Editing a nanobody against a Halobacteriales thioredoxin

A binding site on a small, acidic protein poses a problem of water. Its charged side chains and exposed backbone are already well solvated, so a binder must replace the hydrogen bonds it displaces while fitting closely against whatever nonpolar surface is available. The target here was thioredoxin from Halobacteriales, and the binder was a 114-residue nanobody. Every structure and binding outcome below came from computation, and none from experiment.

Target sequence: MTTAEELDRPVPLDSQTELDDFLANHDRVLVEFYTDGCGICQSMEPVLSGVARSADVAVATMNPRDDPPLVEEYDVRSVPKLLYFEDGDLVDTREDGFVPADDLLELIGE

Starting nanobody: QVQLVESGGGLVQAGGSLRLSCAASGSIISVSIMGWYRQAPGKQRELVAAISSSGRAYYADSVKGRFTLSRDNAKNTVYLQMNSLKPEDTAVYYCNVDGLDTYWGQGTQVTVSS

Predicted structure:
Amino acid sequence: MTTAEELDRPVPLDSQTELDDFLANHDRVLVEFYTDGCGICQSMEPVLSGVARSADVAVATMNPRDDPPLVEEYDVRSVPKLLYFEDGDLVDTREDGFVPADDLLELIGE
Amino acid sequence: QVQLVESGGGLVQAGGSLRLSCAASGSIISVSIMGWYRQAPGKQRELVAAISSSGRAYYADSVKGRFTLSRDNAKNTVYLQMNSLKPEDTAVYYCNVDGLDTYWGQGTQVTVSS
């Protein structure tokens, strides 16, 4: 079950526990890992906001420095890293720099 | 650690070209995003172009079509070819490696005279 506010914009999460809860409450989830100094991550913000408003996917953002074990759990080598989940299962990822809107829609099956 | 050695900056007339290079050392470079930022006087540092280890490149709108970024993974080196330079491109250009940590070069001045 999703809330209207979470569907309208990316939701910041700051721990594995919050991620687990988010995955439990949404059928399709897109997560971006970012860090504060990452310029490409800043360029991704409008793309992620657009997807959150227009696609049937819940979007979240996480800074793995807020919960460092996330780095090893999801093999985060660089940011931005995008993770796509269906029904709590990791389906696909992108860790190759900027992801244009068309590629992001393809990642989530649209 | 990661060390970045930049070269290629200078003074050029509008319409001219410059090629910047940045050599990086460190084992994490093979999986990291490398690129260039710039900072003009009185402005915030901005991303100009970045390229992943797989060769996927991003360009700021202000430089698309004029700047080309390429990467030699064997040498851990990126090259920024800057064509059709404008006075607005005047800035200090910083080489950057983005992984989980961010590493910066010392900066190289590019000055484009009208």

Residues are numbered sequentially along each chain, without an antibody numbering scheme. Edits always refer to the binder, and each candidate was compared with the parent sequence, the best design up to that point. The starting nanobody could not be placed reliably on the target.

Carrying I33L+L100W, the first candidate was probably a weaker binder than the parent sequence. It rearranged a branched side chain in CDR1 and put a large aromatic ring in CDR3. Neither design had a trustworthy pose, so no contact could explain the loss.

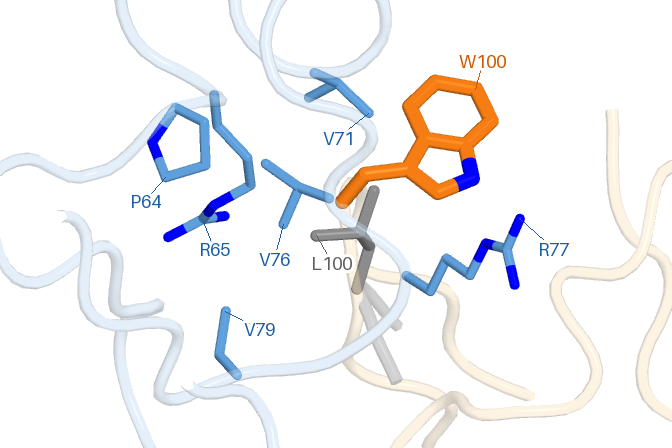
L100W near target P64, R65, V71 and V76, with the old side chain gray, the new one orange and target residues blue. The close-ups each come from a single predicted structure, whose polar contacts are dashed; the text counts only contacts that most of the models share.

Per the model, binding after Y58E+D98W+T102N moved downward. An acid replaced a ring in CDR2, while CDR3 traded an acid for a ring and gained an amide. The placement stayed uncertain, and the three effects could not be separated.

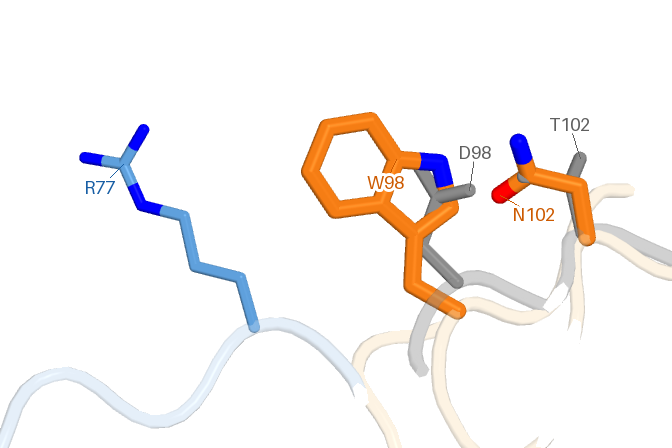
D98W and T102N with target R77, the old binder overlaid on the new pose.

Taken together, R56M+Y58F+L100S appeared to disfavor binding in the model. CDR2 lost a positive charge and a hydroxyl, and CDR3 lost a hydrophobic side chain, again with no dependable interface to inspect.

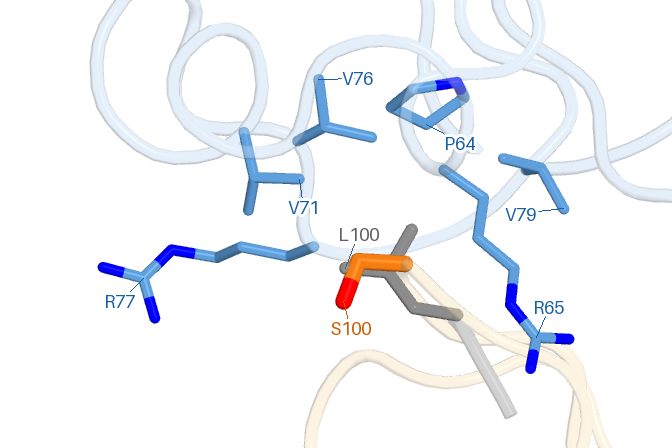
L100S near target R65, V71, V76 and V79.

S53K left the predicted hold on the target about as it was, and was not kept. Lysine might suit an acidic protein, but this added charge in CDR2 did not settle the binder into a pose.

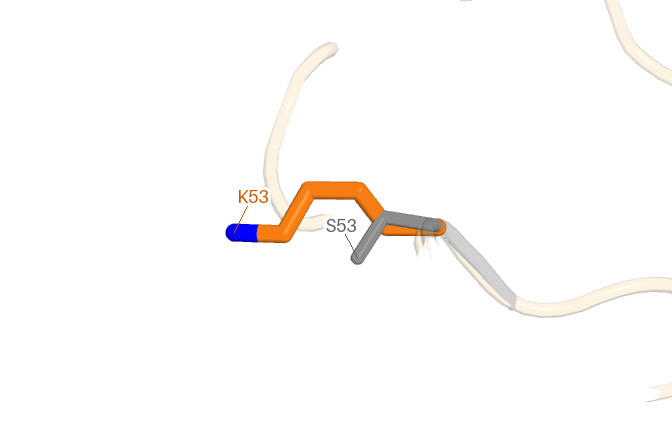
S53K, with no target residue close enough to be drawn.

Predicted affinity for the S54D+D101K variant went down. It added an acid to CDR2 and reversed a charge in CDR3, but the pose was too doubtful to tie the result to either.

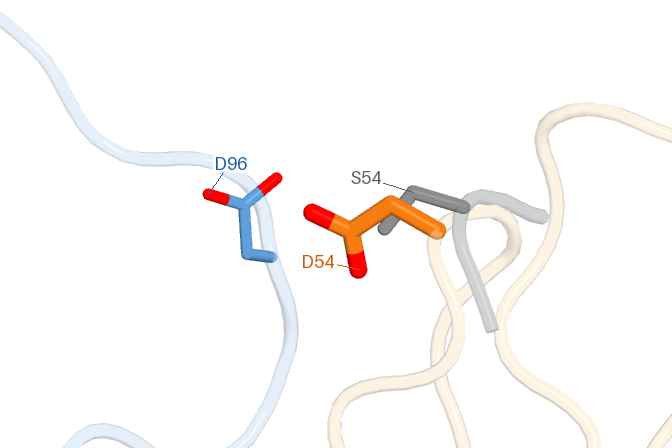
S54D beside target D96.

With S52D+G99T, the candidate was probably a weaker binder than the parent sequence. CDR2 gained an acid and CDR3 lost a glycine. Threonine restricts a backbone more than glycine does, although no reliable structure showed whether that mattered.

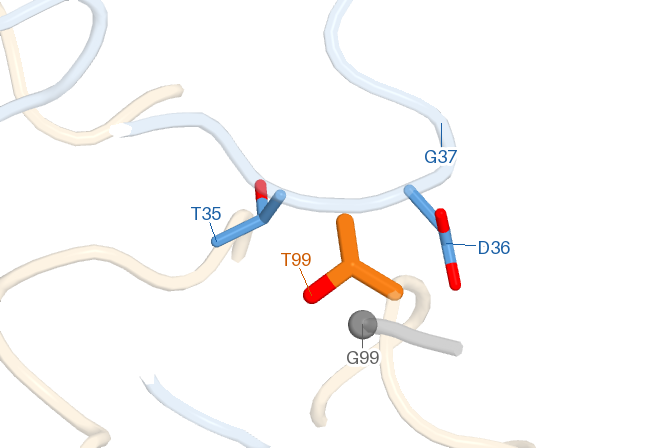
G99T near target T35, D36 and G37, the old binder overlaid on the new pose.

Modelled binding after L100H moved downward. This lone edit suggested that leucine suited the CDR3 position better than a polar ring did, though its partners were still undefined.

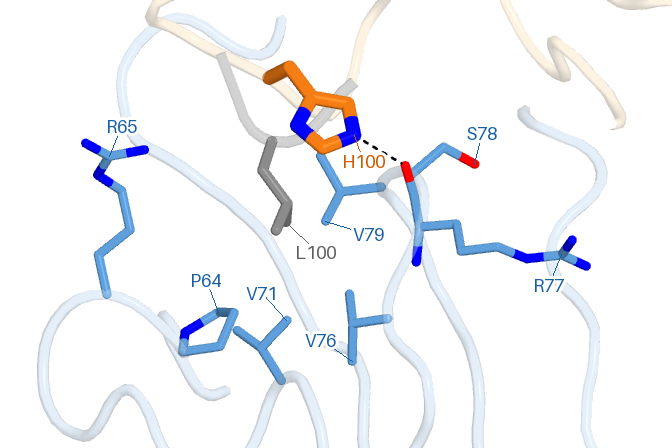
L100H near target R65, V76, R77 and V79.

Taken on its own, Y58F appeared binding-neutral in the model, and the pose remained unresolved. The hydroxyl seemed dispensable here, so the earlier loss with R56M+Y58F+L100S more likely involved the other two edits.

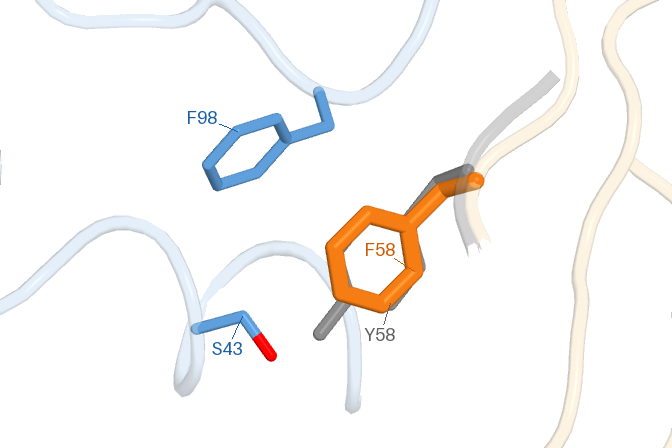
Y58F near target S43 and F98.

S52G+S54G left the predicted hold on the target looser. Removing both hydroxyl side chains may have made CDR2 more flexible, but there were no credible contacts to test that idea against. The starting nanobody remained the parent sequence.

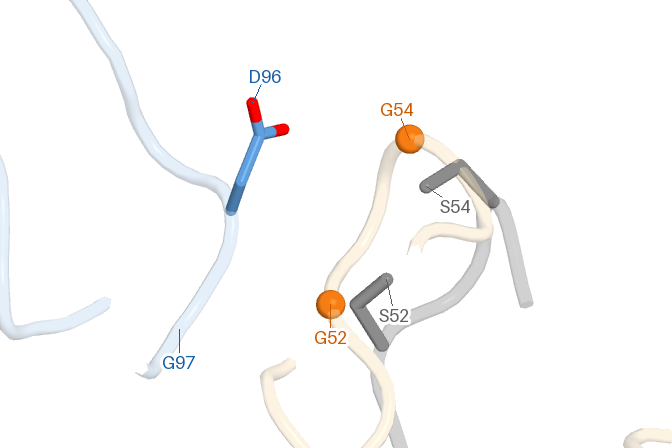
S52G and S54G beside target D96 and G97.

Predicted affinity for the I33N+R56S variant went up, and it became the parent sequence. A well-defined pose now emerged. In CDR1, binder N33 hydrogen-bonded to target S78 and the backbone of target V79, and rested against target G97. In CDR2, binder S56 hydrogen-bonded to target D96. An amide can satisfy polar groups that isoleucine would merely cover, and serine can meet an acid at short range. Both were plausible contributors, and neither was tested alone.

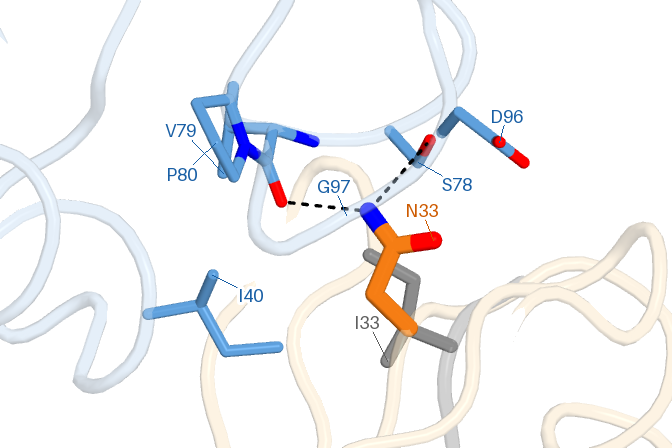
I33N among target S78, V79, D96 and G97.

Carrying M34Y+D101S, the binder was probably weaker than the parent sequence. Binder residue 34, in CDR1, only grazed target I40 as either methionine or tyrosine. In CDR3, the salt bridge from binder D101 to target R65 became a hydrogen bond from serine. Losing the charge pair was a reasonable explanation, although the bulky tyrosine could also have disturbed the binder itself.

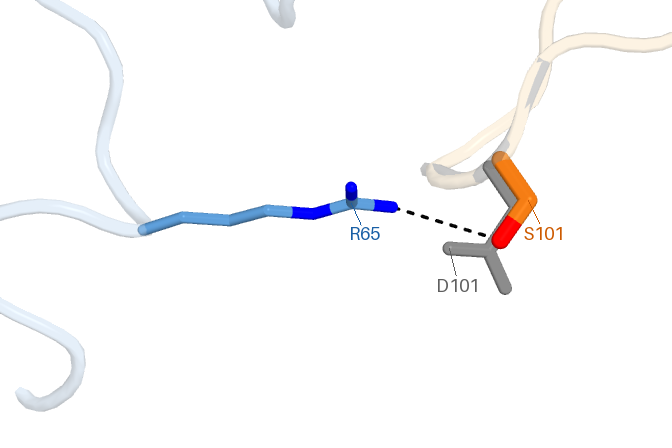
D101S beside target R65.

Per the model, binding after D98N moved neither up nor down to any clear degree, so the parent sequence stood. Binder D98 had lain against target C38 and hydrogen-bonded to the backbone of target G39 and I40. Asparagine, similar in shape, kept the C38 and G39 contacts. Elsewhere, binder Y58 reached target P100 and binder N96 bonded to the target G39 backbone, while binder S52 and S56 lost their bonds to target D96. These shifts may have roughly cancelled.

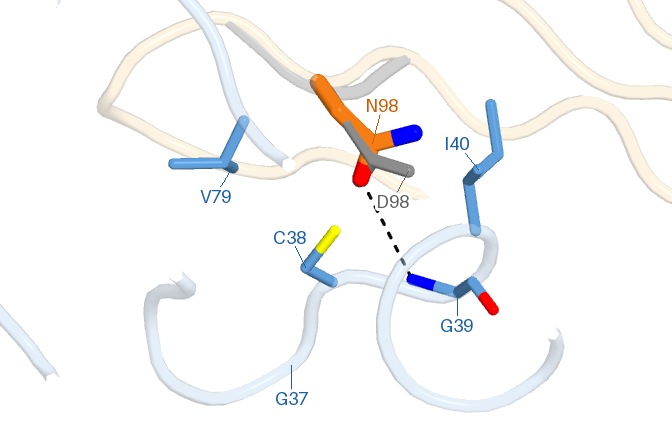
D98N near target C38, G39 and I40.

Taken together, S52G+S53K+D98N appeared to favor binding strongly in the model, and all three edits were carried forward. Binder S53 had made no lasting contact, whereas K53 formed a salt bridge with target E95, hydrogen-bonded to target S78, packed against both, and bonded through its backbone to target D96. Binder G52 gave up the serine's hydrogen bond and packing with that aspartate. Binder N98 lay against target C38 and V79, without the aspartate's bonds to the target backbone. Binder N33 also gained contacts with target D96 and G97, and the backbone of binder S54 bonded to target D96.

Because D98N alone had changed little, the CDR2 pair was the likelier source of the gain, perhaps with glycine making room for the loop to sit closer. Yet S53K had been neutral in the starting nanobody, so any benefit from lysine seemed to depend on its surroundings.

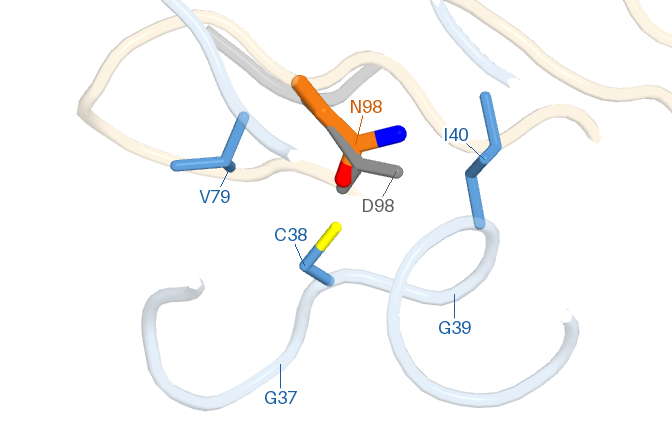
D98N near target C38, G39, I40 and V79.

M34V left the predicted hold on the target tighter, giving a new parent sequence. Valine, like methionine, made only glancing contact with target I40, so the contacts did not explain the gain. A compact, branched side chain may have supported CDR1 better next to binder N33.

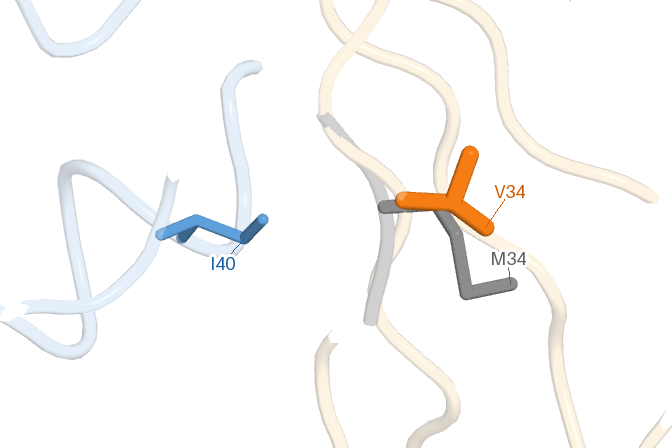
M34V near target I40.

Predicted affinity for the S56N+N98Y+T102Y variant fell sharply. Binder N56 lost the serine's hydrogen bond to target D96. Binder Y98 left target C38 and spread across target I40, V79, P80 and G97, while binder Y102 still lay against target G37 and C38 but lacked the threonine's bond to the target D36 backbone. Binder N33 lost its bonds to the backbone of target V79 and G97, along with its packing on target D96. The ring at position 98 may have crowded N33 aside, though the edits were not separated. Wider packing did not guarantee a better design.

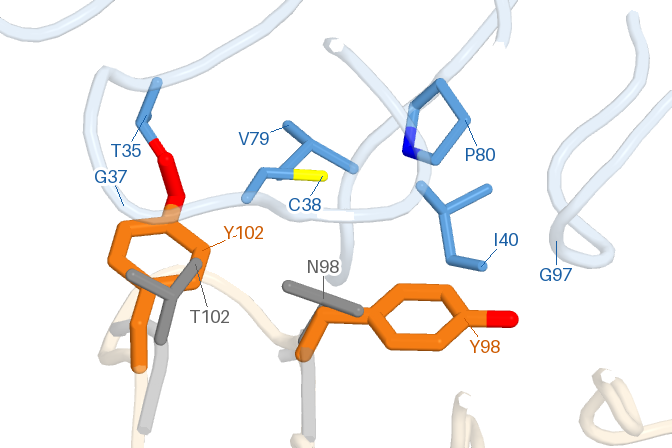
T102Y and N98Y among target G37, C38, I40, V79 and P80.

Carrying V34K+S56E+L100Y, the binder was probably much weaker than the parent sequence. Binder K34 still only brushed target I40. Binder E56 lost the bond to target D96 and sat near the like charge of target D103. Binder Y100 kept leucine's backbone bonds to target R65 and R77, lost the one to target T35, and packed against target P64, R65, V71 and V76. Binder K53 also lost its packing on target S78, and binder T102 its bond to the target D36 backbone. Repulsion, an awkward lysine and an oversized ring could each have contributed.

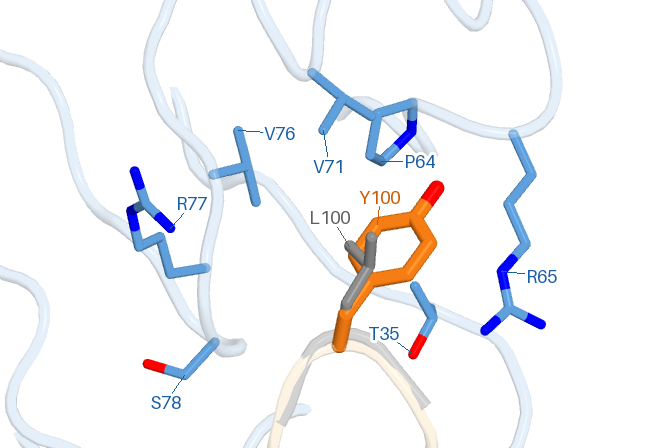
L100Y among target T35, P64, R65, V71, V76 and R77.

Modelled binding after N33K+L100N moved steeply downward, and the pose was no longer reliable. Binder N33 had hydrogen-bonded to target S78 and the backbone of target V79 and G97, while the backbone of binder L100 had bonded to target T35, R65 and R77. A long lysine probably could not reproduce the amide's close network, but the loss of leucine may have mattered too.

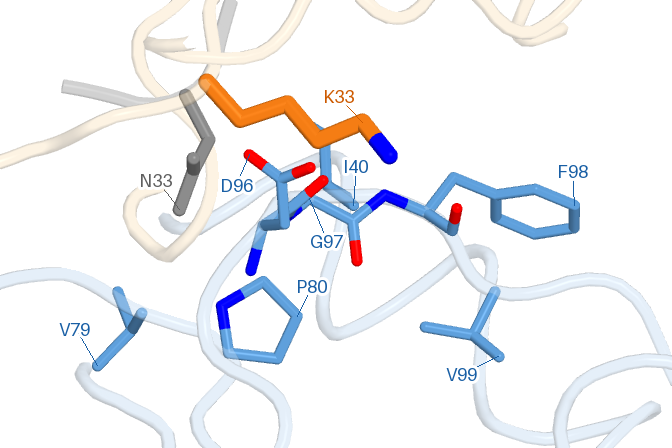
N33K near target V79, P80, D96 and G97, the variant overlaid on the earlier design's pose.

Taken on its own, T102S appeared to favor binding in the model, and it was kept. Serine preserved the packing against target G37 and C38 but lost the hydrogen bond to the target D36 backbone, and binder L100 lost its backbone bond to target R65. Those losses did not explain an improvement. Removing a methyl group may have eased a tight fit against the target loop.

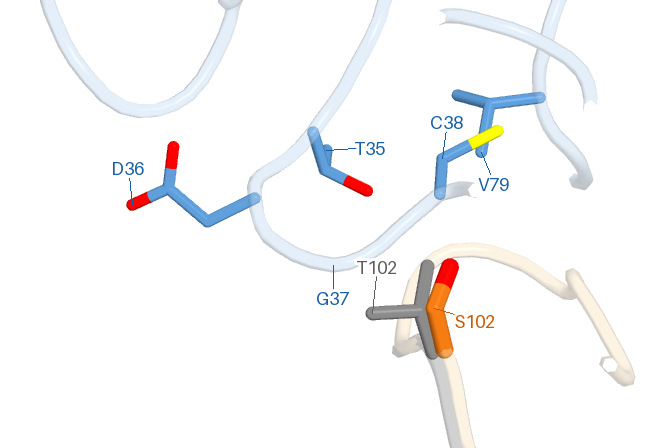
T102S near target D36, G37 and C38.

N98A left the predicted hold on the target looser, and was dropped. Alanine still touched target V79 but no longer reached target C38. Since aspartate and asparagine had performed alike, this position seemed to need enough side chain to fill the space, whether charged or not.

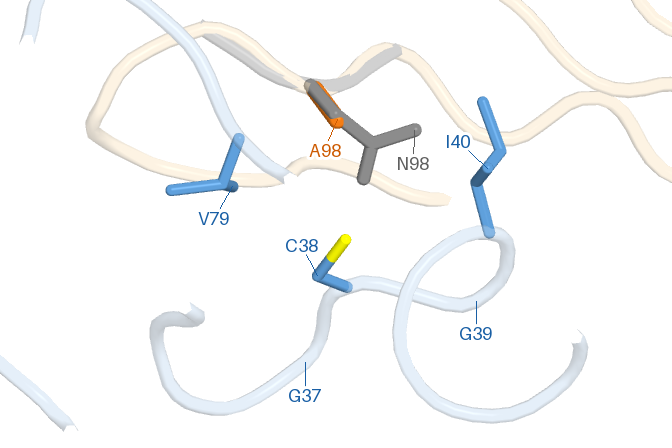
N98A near target C38 and V79.

The best design overall carried I33N+M34V+S52G+S53K+R56S+D98N+T102S. It had a confidently modelled interface and was predicted to bind far better than the starting nanobody.

Final nanobody: QVQLVESGGGLVQAGGSLRLSCAASGSIISVSNVGWYRQAPGKQRELVAAIGKSGSAYYADSVKGRFTLSRDNAKNTVYLQMNSLKPEDTAVYYCNVNGLDSYWGQGTQVTVSS

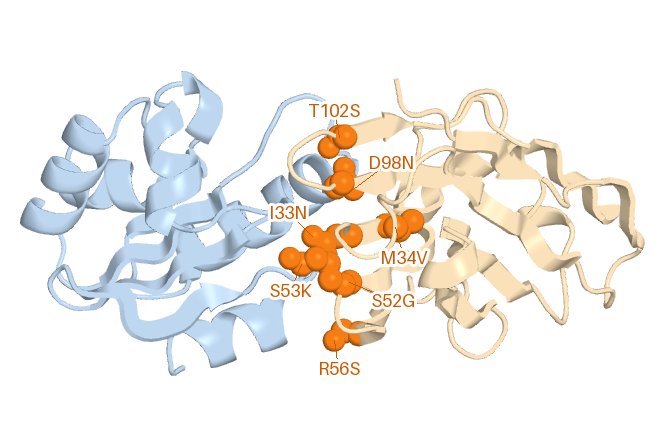
The final complex, with the target pale blue, the binder pale orange and side chains that differ from the start as orange spheres.

The predictions favored compact polar side chains set against this target's loops. Asparagine at binder position 33 met target S78 and the backbone of target V79 and G97. Serines at binder positions 54 and 56 bonded to target D96, and the binder had glycine at position 52 and valine at position 34 nearby. Complementary charges paired binder K53 with target E95 and binder D101 with target R65.

In CDR3, the predictions favored a medium-sized residue such as asparagine at position 98, against target C38 and V79, and a small serine at position 102. Binder G99 and L100 paired backbone to backbone with target V79 and R77, with the leucine packed against target R65 and V76. Unedited residues completed the site: binder Y37, N96 and W104 hydrogen-bonded to the target backbone between G37 and I40, binder L47 and Y58 covered target F98, and Y58 also met target P100.

The predictions disfavored alanine at binder position 98 and histidine at position 100. With less certainty, because these edits came in groups, they also argued against large aromatics at binder positions 34, 98, 100 and 102, lysine at 33 or 34, added acids in CDR2, and removing the negative charge at 101.